Point mutations in a minibinder designed against an Actinomadura DUF4352 protein

The binder covers a patch of the DUF4352 domain-containing protein from Actinomadura where aromatic and aliphatic side chains, on short helices and neighbouring loops, lie among polar and acidic groups. The binder is a 64-residue miniprotein that meets this surface with two helices. All structures and binding effects described here come from computation, and none from experiment.

Target sequence: MTPPGQTSPGSSRPTPSPSLVENNGTLESPLSDFKASVLGVSWATTLTDPQNGTTKPKGRYLLVRLALRNITKHPTHPPAHLSLHTADASEYAPEWDQTFGQTVLVGRGKVNDLNPGARTTLVLVYDIPAGTKPKAVAELKL

Starting binder sequence: LSKKEKIRVEVEFEGEKKVFDLTEKPFKIFKRIAEKYKKGNGLNSPIFGQFLSFLELMVEADSQ

In silico complex, binder last:
């Protein structure tokens, strides 16, 4: 019997908040390639998309709609490190299933590489405890 | 310091083979979406292409 490699999931790492810290080459702002703004913030008790059907969160769903425009001279992709920062100093990664569903599958935006000057909407979905106060996504204050 | 187990998947899209090394959560998402698009004969569709770009995003997020 061939043993598989290590099966443990890796540890979670806090996502740094680059707008709150000088970037000295150890941390990159996840939004540095973009002009980014918050289009809206909303809560939901369920979400529906064609792939996942109707899903319920462990806490509550927070949806953060971002407008992104590529301000570089190269094709780029939406940023990967978009942690939600909350008032109690907790950090939450997006729920990637629901983020893909709410961005792409329901037709609100795209996650392909963006040509220079191109725009998209990204709908980030987080599952956070009731009563938790969202403060920022990466460097964007909510 | 923990090392995450990764599962290699290979996908052909637009005539090119793409290879991803996925941890458990992205792999489960990949399996679910690839199965749905295989049933719809849509593995070459633009939406599946967006999903592959999304996988690249998820892999980057996991790599820190």

In the starting model, binder helix 1 forms salt bridges from K25 to target E95 and from R32 to target D97. Its I29 also touches D97, while I33 and K36 rest against target Q51. On helix 2, binder F51, F54 and M58 together cover target W96, T99 and F100, and L57, E60 and A61 follow the target loop bearing P78 and A80. Each mutant is compared with the parent, meaning the best design up to that point. Mutations always refer to the binder.

L55Y, in helix 2, weakens the modelled interaction. The parent's leucine has no steady contact with the target, and the mutant cannot be placed on the target with confidence. The bulkier ring may disturb the binder's own packing, but the contacts offer no explanation.

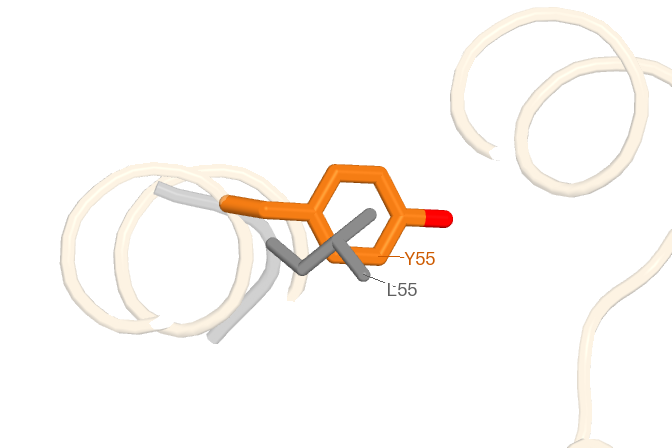
L55Y laid onto the parent's pose, with no target residue near enough to draw; close-ups show the old side chain in gray, the new in orange and target residues in blue. Each close-up shows one of several predicted models, with close polar atoms joined by dashes; some don't hold up in repeat predictions, and the text doesn't count them.

With L1A, at the binder's N terminus, the modelled interaction stays about the same. L1 makes no lasting contact with the target, so trimming it plausibly costs little, although the mutant's pose is uncertain. The parent is kept.

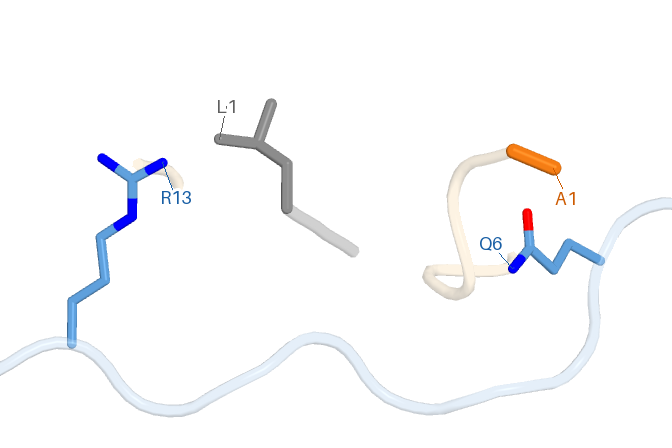
L1A laid onto the parent's pose, with target Q6 and R13.

Q50D, in helix 2, makes the modelled interaction weaker. The glutamine lies against target V104, K110 and N112 and hydrogen-bonds to the backbone of V111. Aspartate is shorter, charged and unable to donate a hydrogen bond, so it probably cannot fill the same role. No reliable pose emerges for the mutant to confirm this.

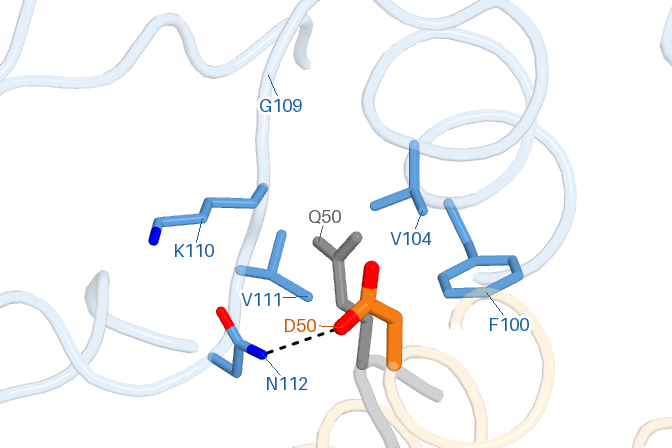
Q50D with target F100, V104, G109, K110, V111 and N112.

K3E, near the N terminus, leaves the modelled interaction essentially unchanged. The lysine has no steady partner on the target, which may be why reversing its charge matters little. The mutant's placement is again uncertain, and it is not adopted.

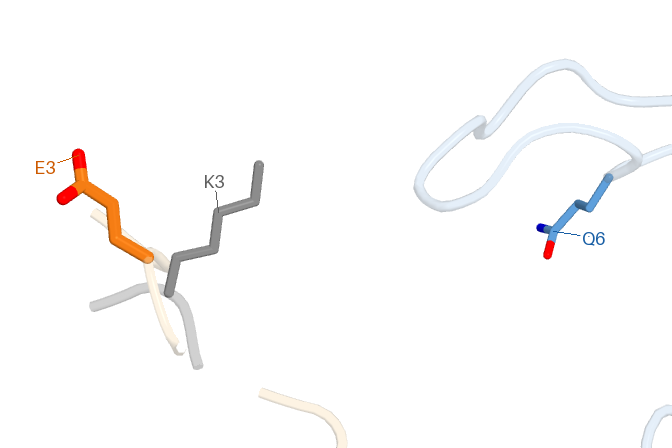
K3E with target Q6.

On introducing I33Y into helix 1, the modelled interaction gets much stronger. Isoleucine touches only target Q51, whereas tyrosine keeps that contact, reaches F100 and hydrogen-bonds to N52. A long aromatic side chain with a polar tip seems well suited to this boundary between polar and hydrophobic surface.

The pose also shifts. Binder G42 gains a backbone hydrogen bond to target Q51, binder L43 settles against the same residue, and binder Q50 meets target F100. Binder K36 stops packing against Q51, and binder S53 gives up a hydrogen bond to target N112. The benefit may therefore owe something to the new seating as well as to the ring. I33Y becomes the parent.

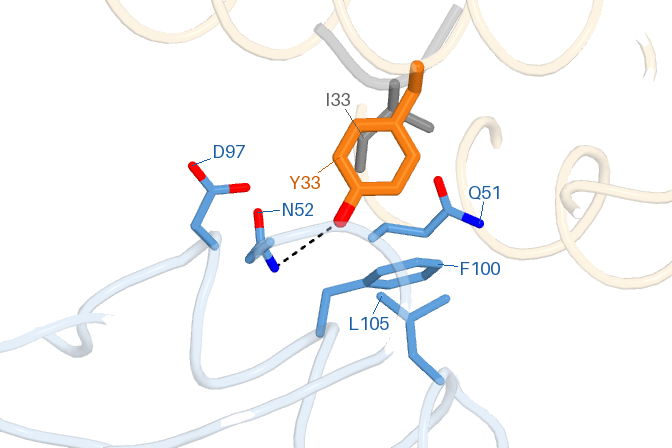
I33Y with target Q51, N52, D97, F100 and L105.

E60Q, near the end of helix 2, gives a weaker modelled interaction. Glutamate rests against target A80, but glutamine, nearly the same shape and uncharged, holds no steady contact. The binder shifts, bringing its P26 to target W96, I47 to V104 and F54 to A80, evidently without making up the difference. The carboxylate may help to seat this end of the helix.

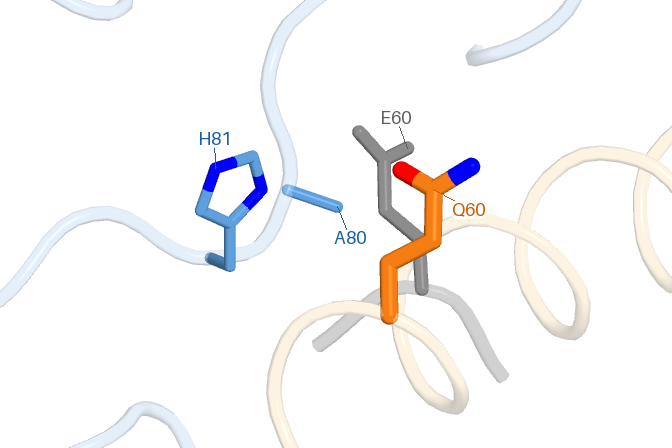
E60Q with target A80 and H81.

G42S, in the loop between the helices, has no appreciable effect on the modelled interaction. Both residues hydrogen-bond to target Q51 through their backbone, so the added side chain appears to be tolerated without contributing. Glycine stays.

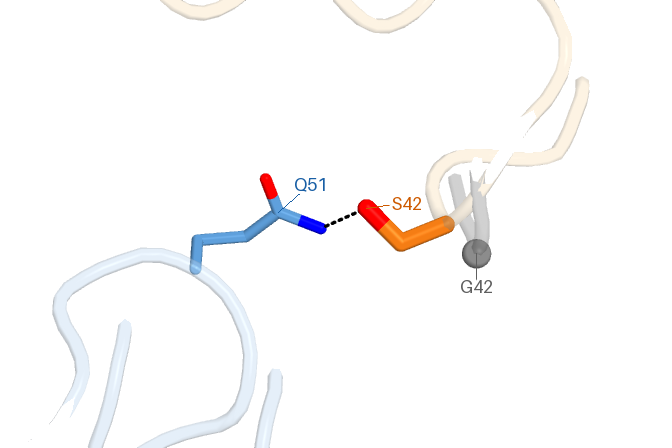
G42S with target Q51.

The modelled interaction gets weaker with N41S, in the same loop. Asparagine only grazes target Q51, and serine has no steady contact, but the effects spread further. Binder G42 and L43 both let go of Q51. Binder K36 now leans on that residue and moves its hydrogen bond from the backbone of Q51 to that of target P50. N41 may thus matter mainly by shaping the loop that presents its neighbours.

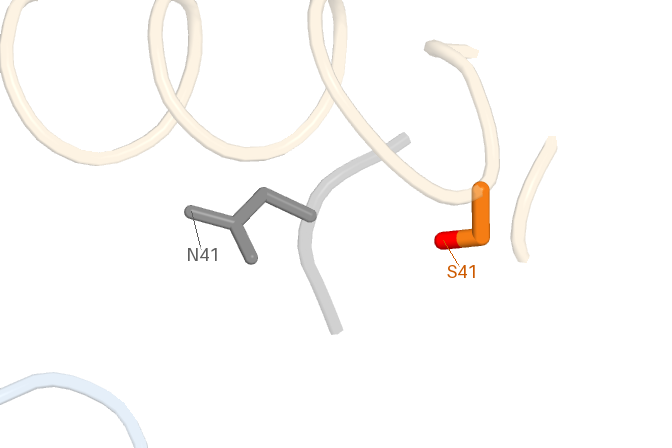
N41S with the parent laid onto the mutant's pose and no target residue near enough to draw.

D62E, at the end of helix 2, strengthens the modelled interaction. Neither residue touches the target consistently, so the contacts do not account for the gain. Glutamate generally favors helices more than aspartate does and might steady the last turn. The parent is now I33Y/D62E.

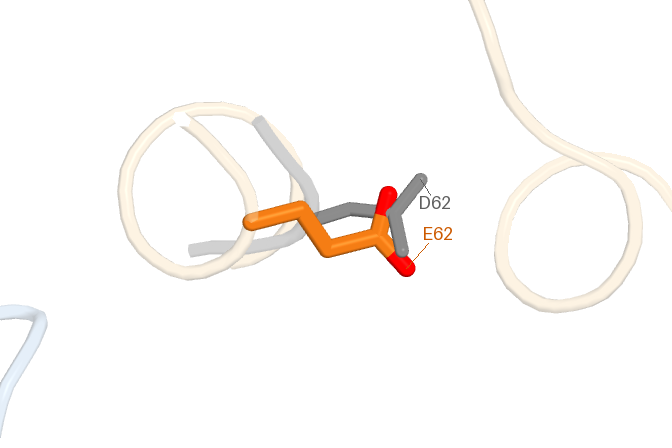
D62E, with no target residue near enough to draw.

P26Q, in helix 1, results in a weaker modelled interaction. Neither proline nor glutamine has a steady target contact, yet binder E60 and A61 come away from target A80, while binder Q50 picks up target N112. Proline restricts the backbone, and removing it may alter how the helices sit together, although this link is indirect.

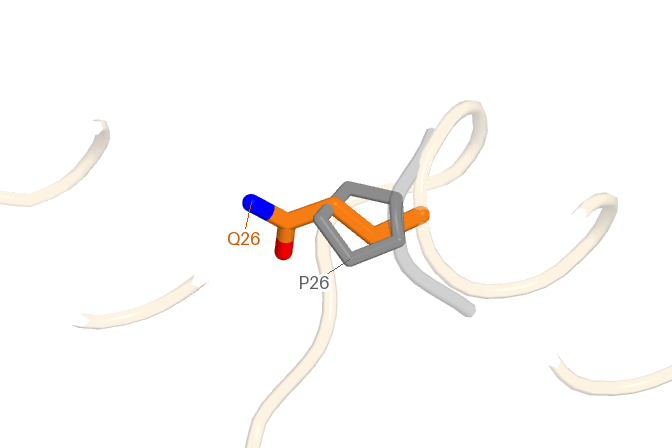
P26Q, with no target residue near enough to draw.

L55Y, made this time in the I33Y/D62E parent, greatly weakens the modelled interaction. Unlike leucine, the tyrosine reaches target W96, as do binder I29 and Y33 in this mutant, and binder Q50 touches target N112. However, binder E60 and A61 leave target A80, and A61 also leaves W96. The larger ring seems to gain its contact at the expense of the fit at the end of helix 2. Tyrosine here is unfavorable in both backgrounds.

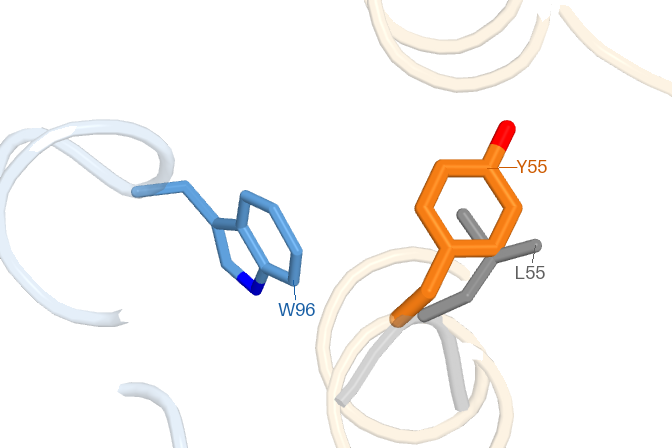
L55Y with target W96.

With E60D, the modelled interaction becomes much weaker. In the current parent, E60 lies against target A80 and makes a backbone hydrogen bond to H81, and aspartate keeps neither. Binder A61 moves from target A80 and W96 to H81, and binder Q50 gains N112. The charge is preserved, so charge alone is not enough. Taken with E60Q, this suggests that the position needs both the reach and the carboxylate of glutamate, and perhaps its helical preference too.

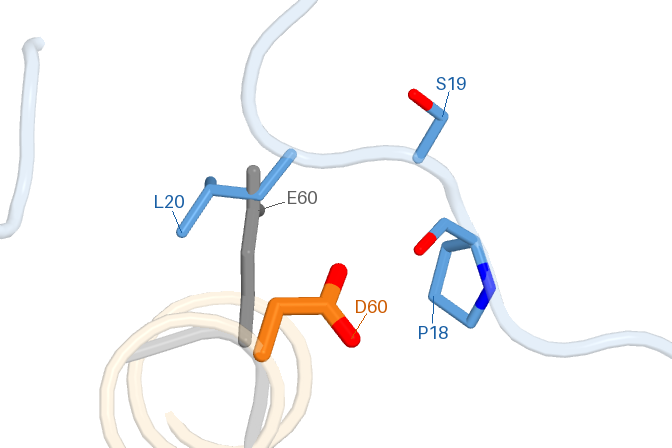
E60D with the parent laid onto the mutant's pose, showing target P18, S19 and L20.

N41L weakens the modelled interaction sharply. The faint contact of asparagine with target Q51 disappears and, as with serine, binder G42 and L43 lose their hold on Q51. New contacts from binder K36 to the backbone of target P50 and from binder Q50 to target N112 do not compensate. Since a small polar residue and a hydrophobic one cause similar losses, the loop probably relies on something particular to asparagine, such as its ease in forming turns.

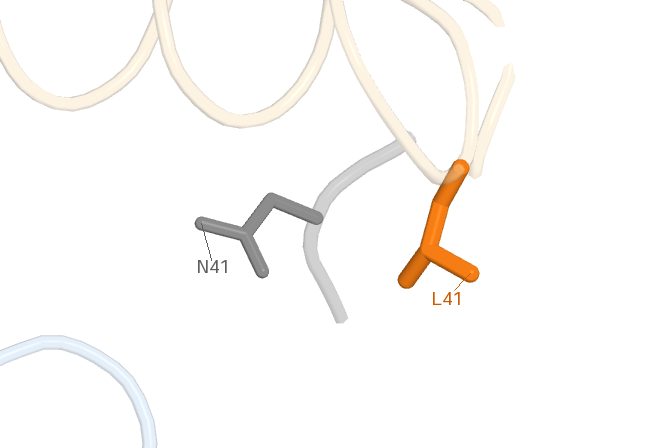
N41L with the parent laid onto the mutant's pose and no target residue near enough to draw.

F54W, in the middle of helix 2, yields a weaker modelled interaction. Phenylalanine sits among target W96, T99, F100 and V111. Tryptophan keeps these neighbours, adds A80 and L122, and hydrogen-bonds to the backbone of W96. The rest of the helix rearranges, however: binder Q50 reaches target N112, M58 reaches A80 and A61 reaches H81, while E60 and A61 lose A80 and A61 loses W96. The indole may be too large to let the helix lie as before, so that richer local contacts bring no overall benefit.

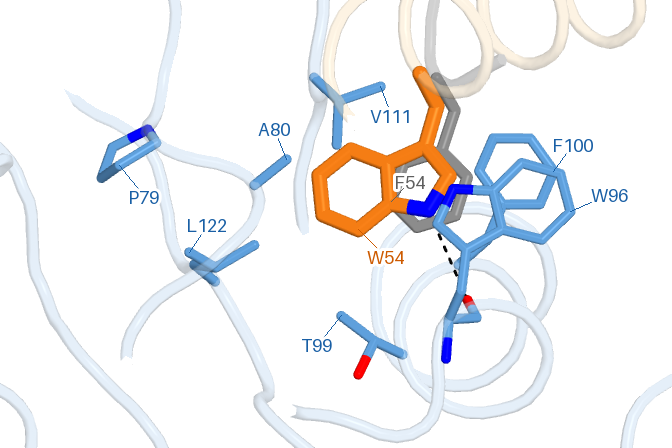
F54W with target P79, A80, W96, T99, F100, V111 and L122.

The modelled interaction weakens with E60Y. Tyrosine touches target P18 in place of glutamate's contacts with A80 and H81. Binder A61 again trades target A80 and W96 for H81, while binder I29 gains W96 and Q50 gains N112. Like glutamine and aspartate, tyrosine apparently cannot hold the position that glutamate takes beside A80.

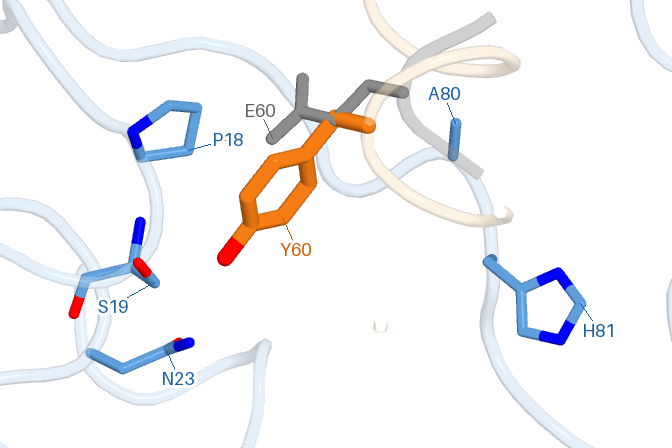
E60Y with target P18, S19, N23, A80 and H81.

F54D makes the modelled interaction far weaker. The contacts of phenylalanine with target W96, T99, F100 and V111 vanish, and the binder adopts a different pose. Aspartate lies against target H77, P79, A80 and H81, hydrogen-bonding through its own backbone to H77 and also to the backbones of A80 and H81. Burying a charge in the original hydrophobic site would be costly, which probably explains the move, and the new polar contacts are a poor substitute.

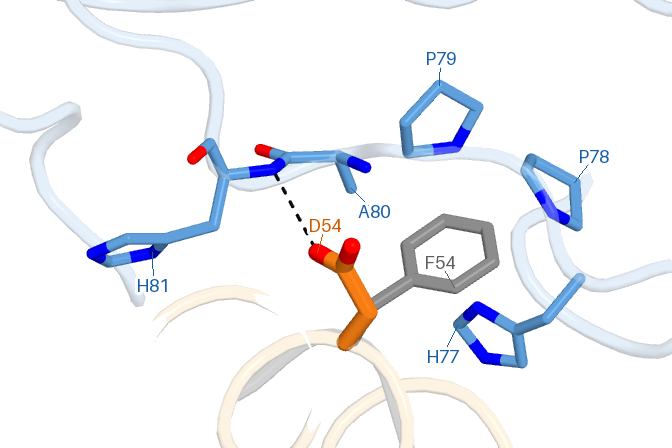
F54D with the parent laid onto the mutant's pose, showing target H77, P78, P79, A80 and H81.

With L43I, in the loop between the helices, the modelled interaction gets stronger. Both isomers rest against target Q51. Binder Q50 gains target N112, and binder K36 loses its hydrogen bond to the backbone of Q51. The N112 contact also appears in several weakened mutants, so it is unlikely to explain the gain by itself. Isoleucine's branching next to the backbone may suit the loop better, but the contacts leave the cause open. The mutation is retained.

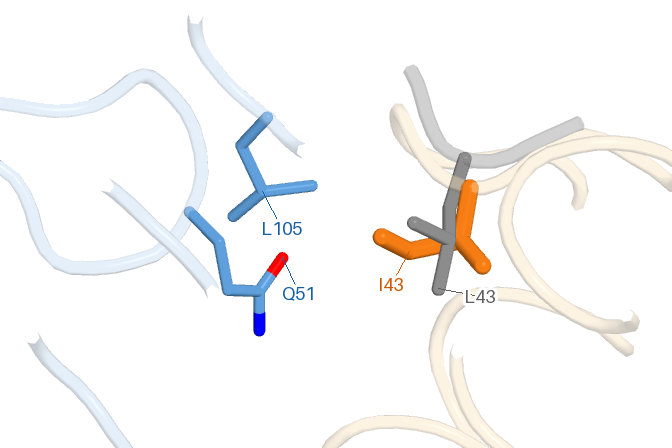
L43I with target Q51 and L105.

The best design overall is I33Y/L43I/D62E. Its interface is modelled with confidence, and its predicted interaction is much stronger than that of the starting binder.

Final binder sequence: LSKKEKIRVEVEFEGEKKVFDLTEKPFKIFKRYAEKYKKGNGINSPIFGQFLSFLELMVEAESQ

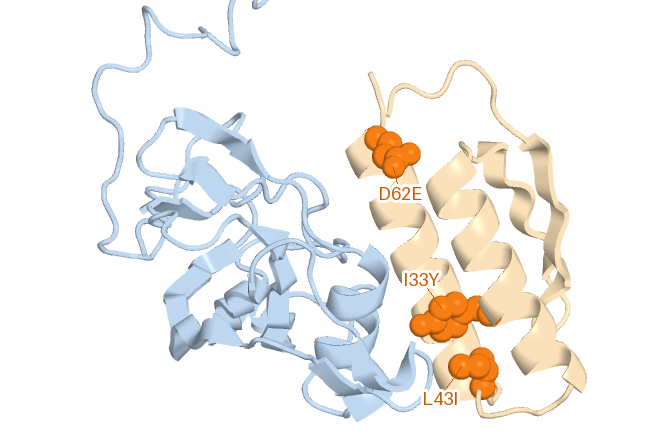
The whole final complex, with the target in pale blue, the binder in pale orange and the side chains that differ from the start as orange spheres.

The predictions favor a binder that covers the target's hydrophobic centre while staying seated on both flanks. At the centre, binder position 54 is best served by phenylalanine against target W96, T99, F100 and V111, rather than a larger ring or a charge. Binder I47, F51 and M58 surround it with hydrophobic contacts, and R32 pairs with target D97, though these positions were not varied. Glutamine is preferred to aspartate at binder position 50, where it reaches the backbone of target V111.

On one flank, the models favor tyrosine at binder position 33, spanning target Q51 and F100, with isoleucine at 43 and asparagine at 41 in the adjoining loop. On the other, they favor glutamate at binder position 60, which in the final model hydrogen-bonds to target H77, lies against A80 and bonds through its backbone to H81. Away from direct contact, they prefer glutamate at binder position 62, proline at 26 and leucine at 55. The changes to avoid are those that pull binder residues 42 and 43 off target Q51, or 60 and 61 off target A80, even when they add contacts elsewhere.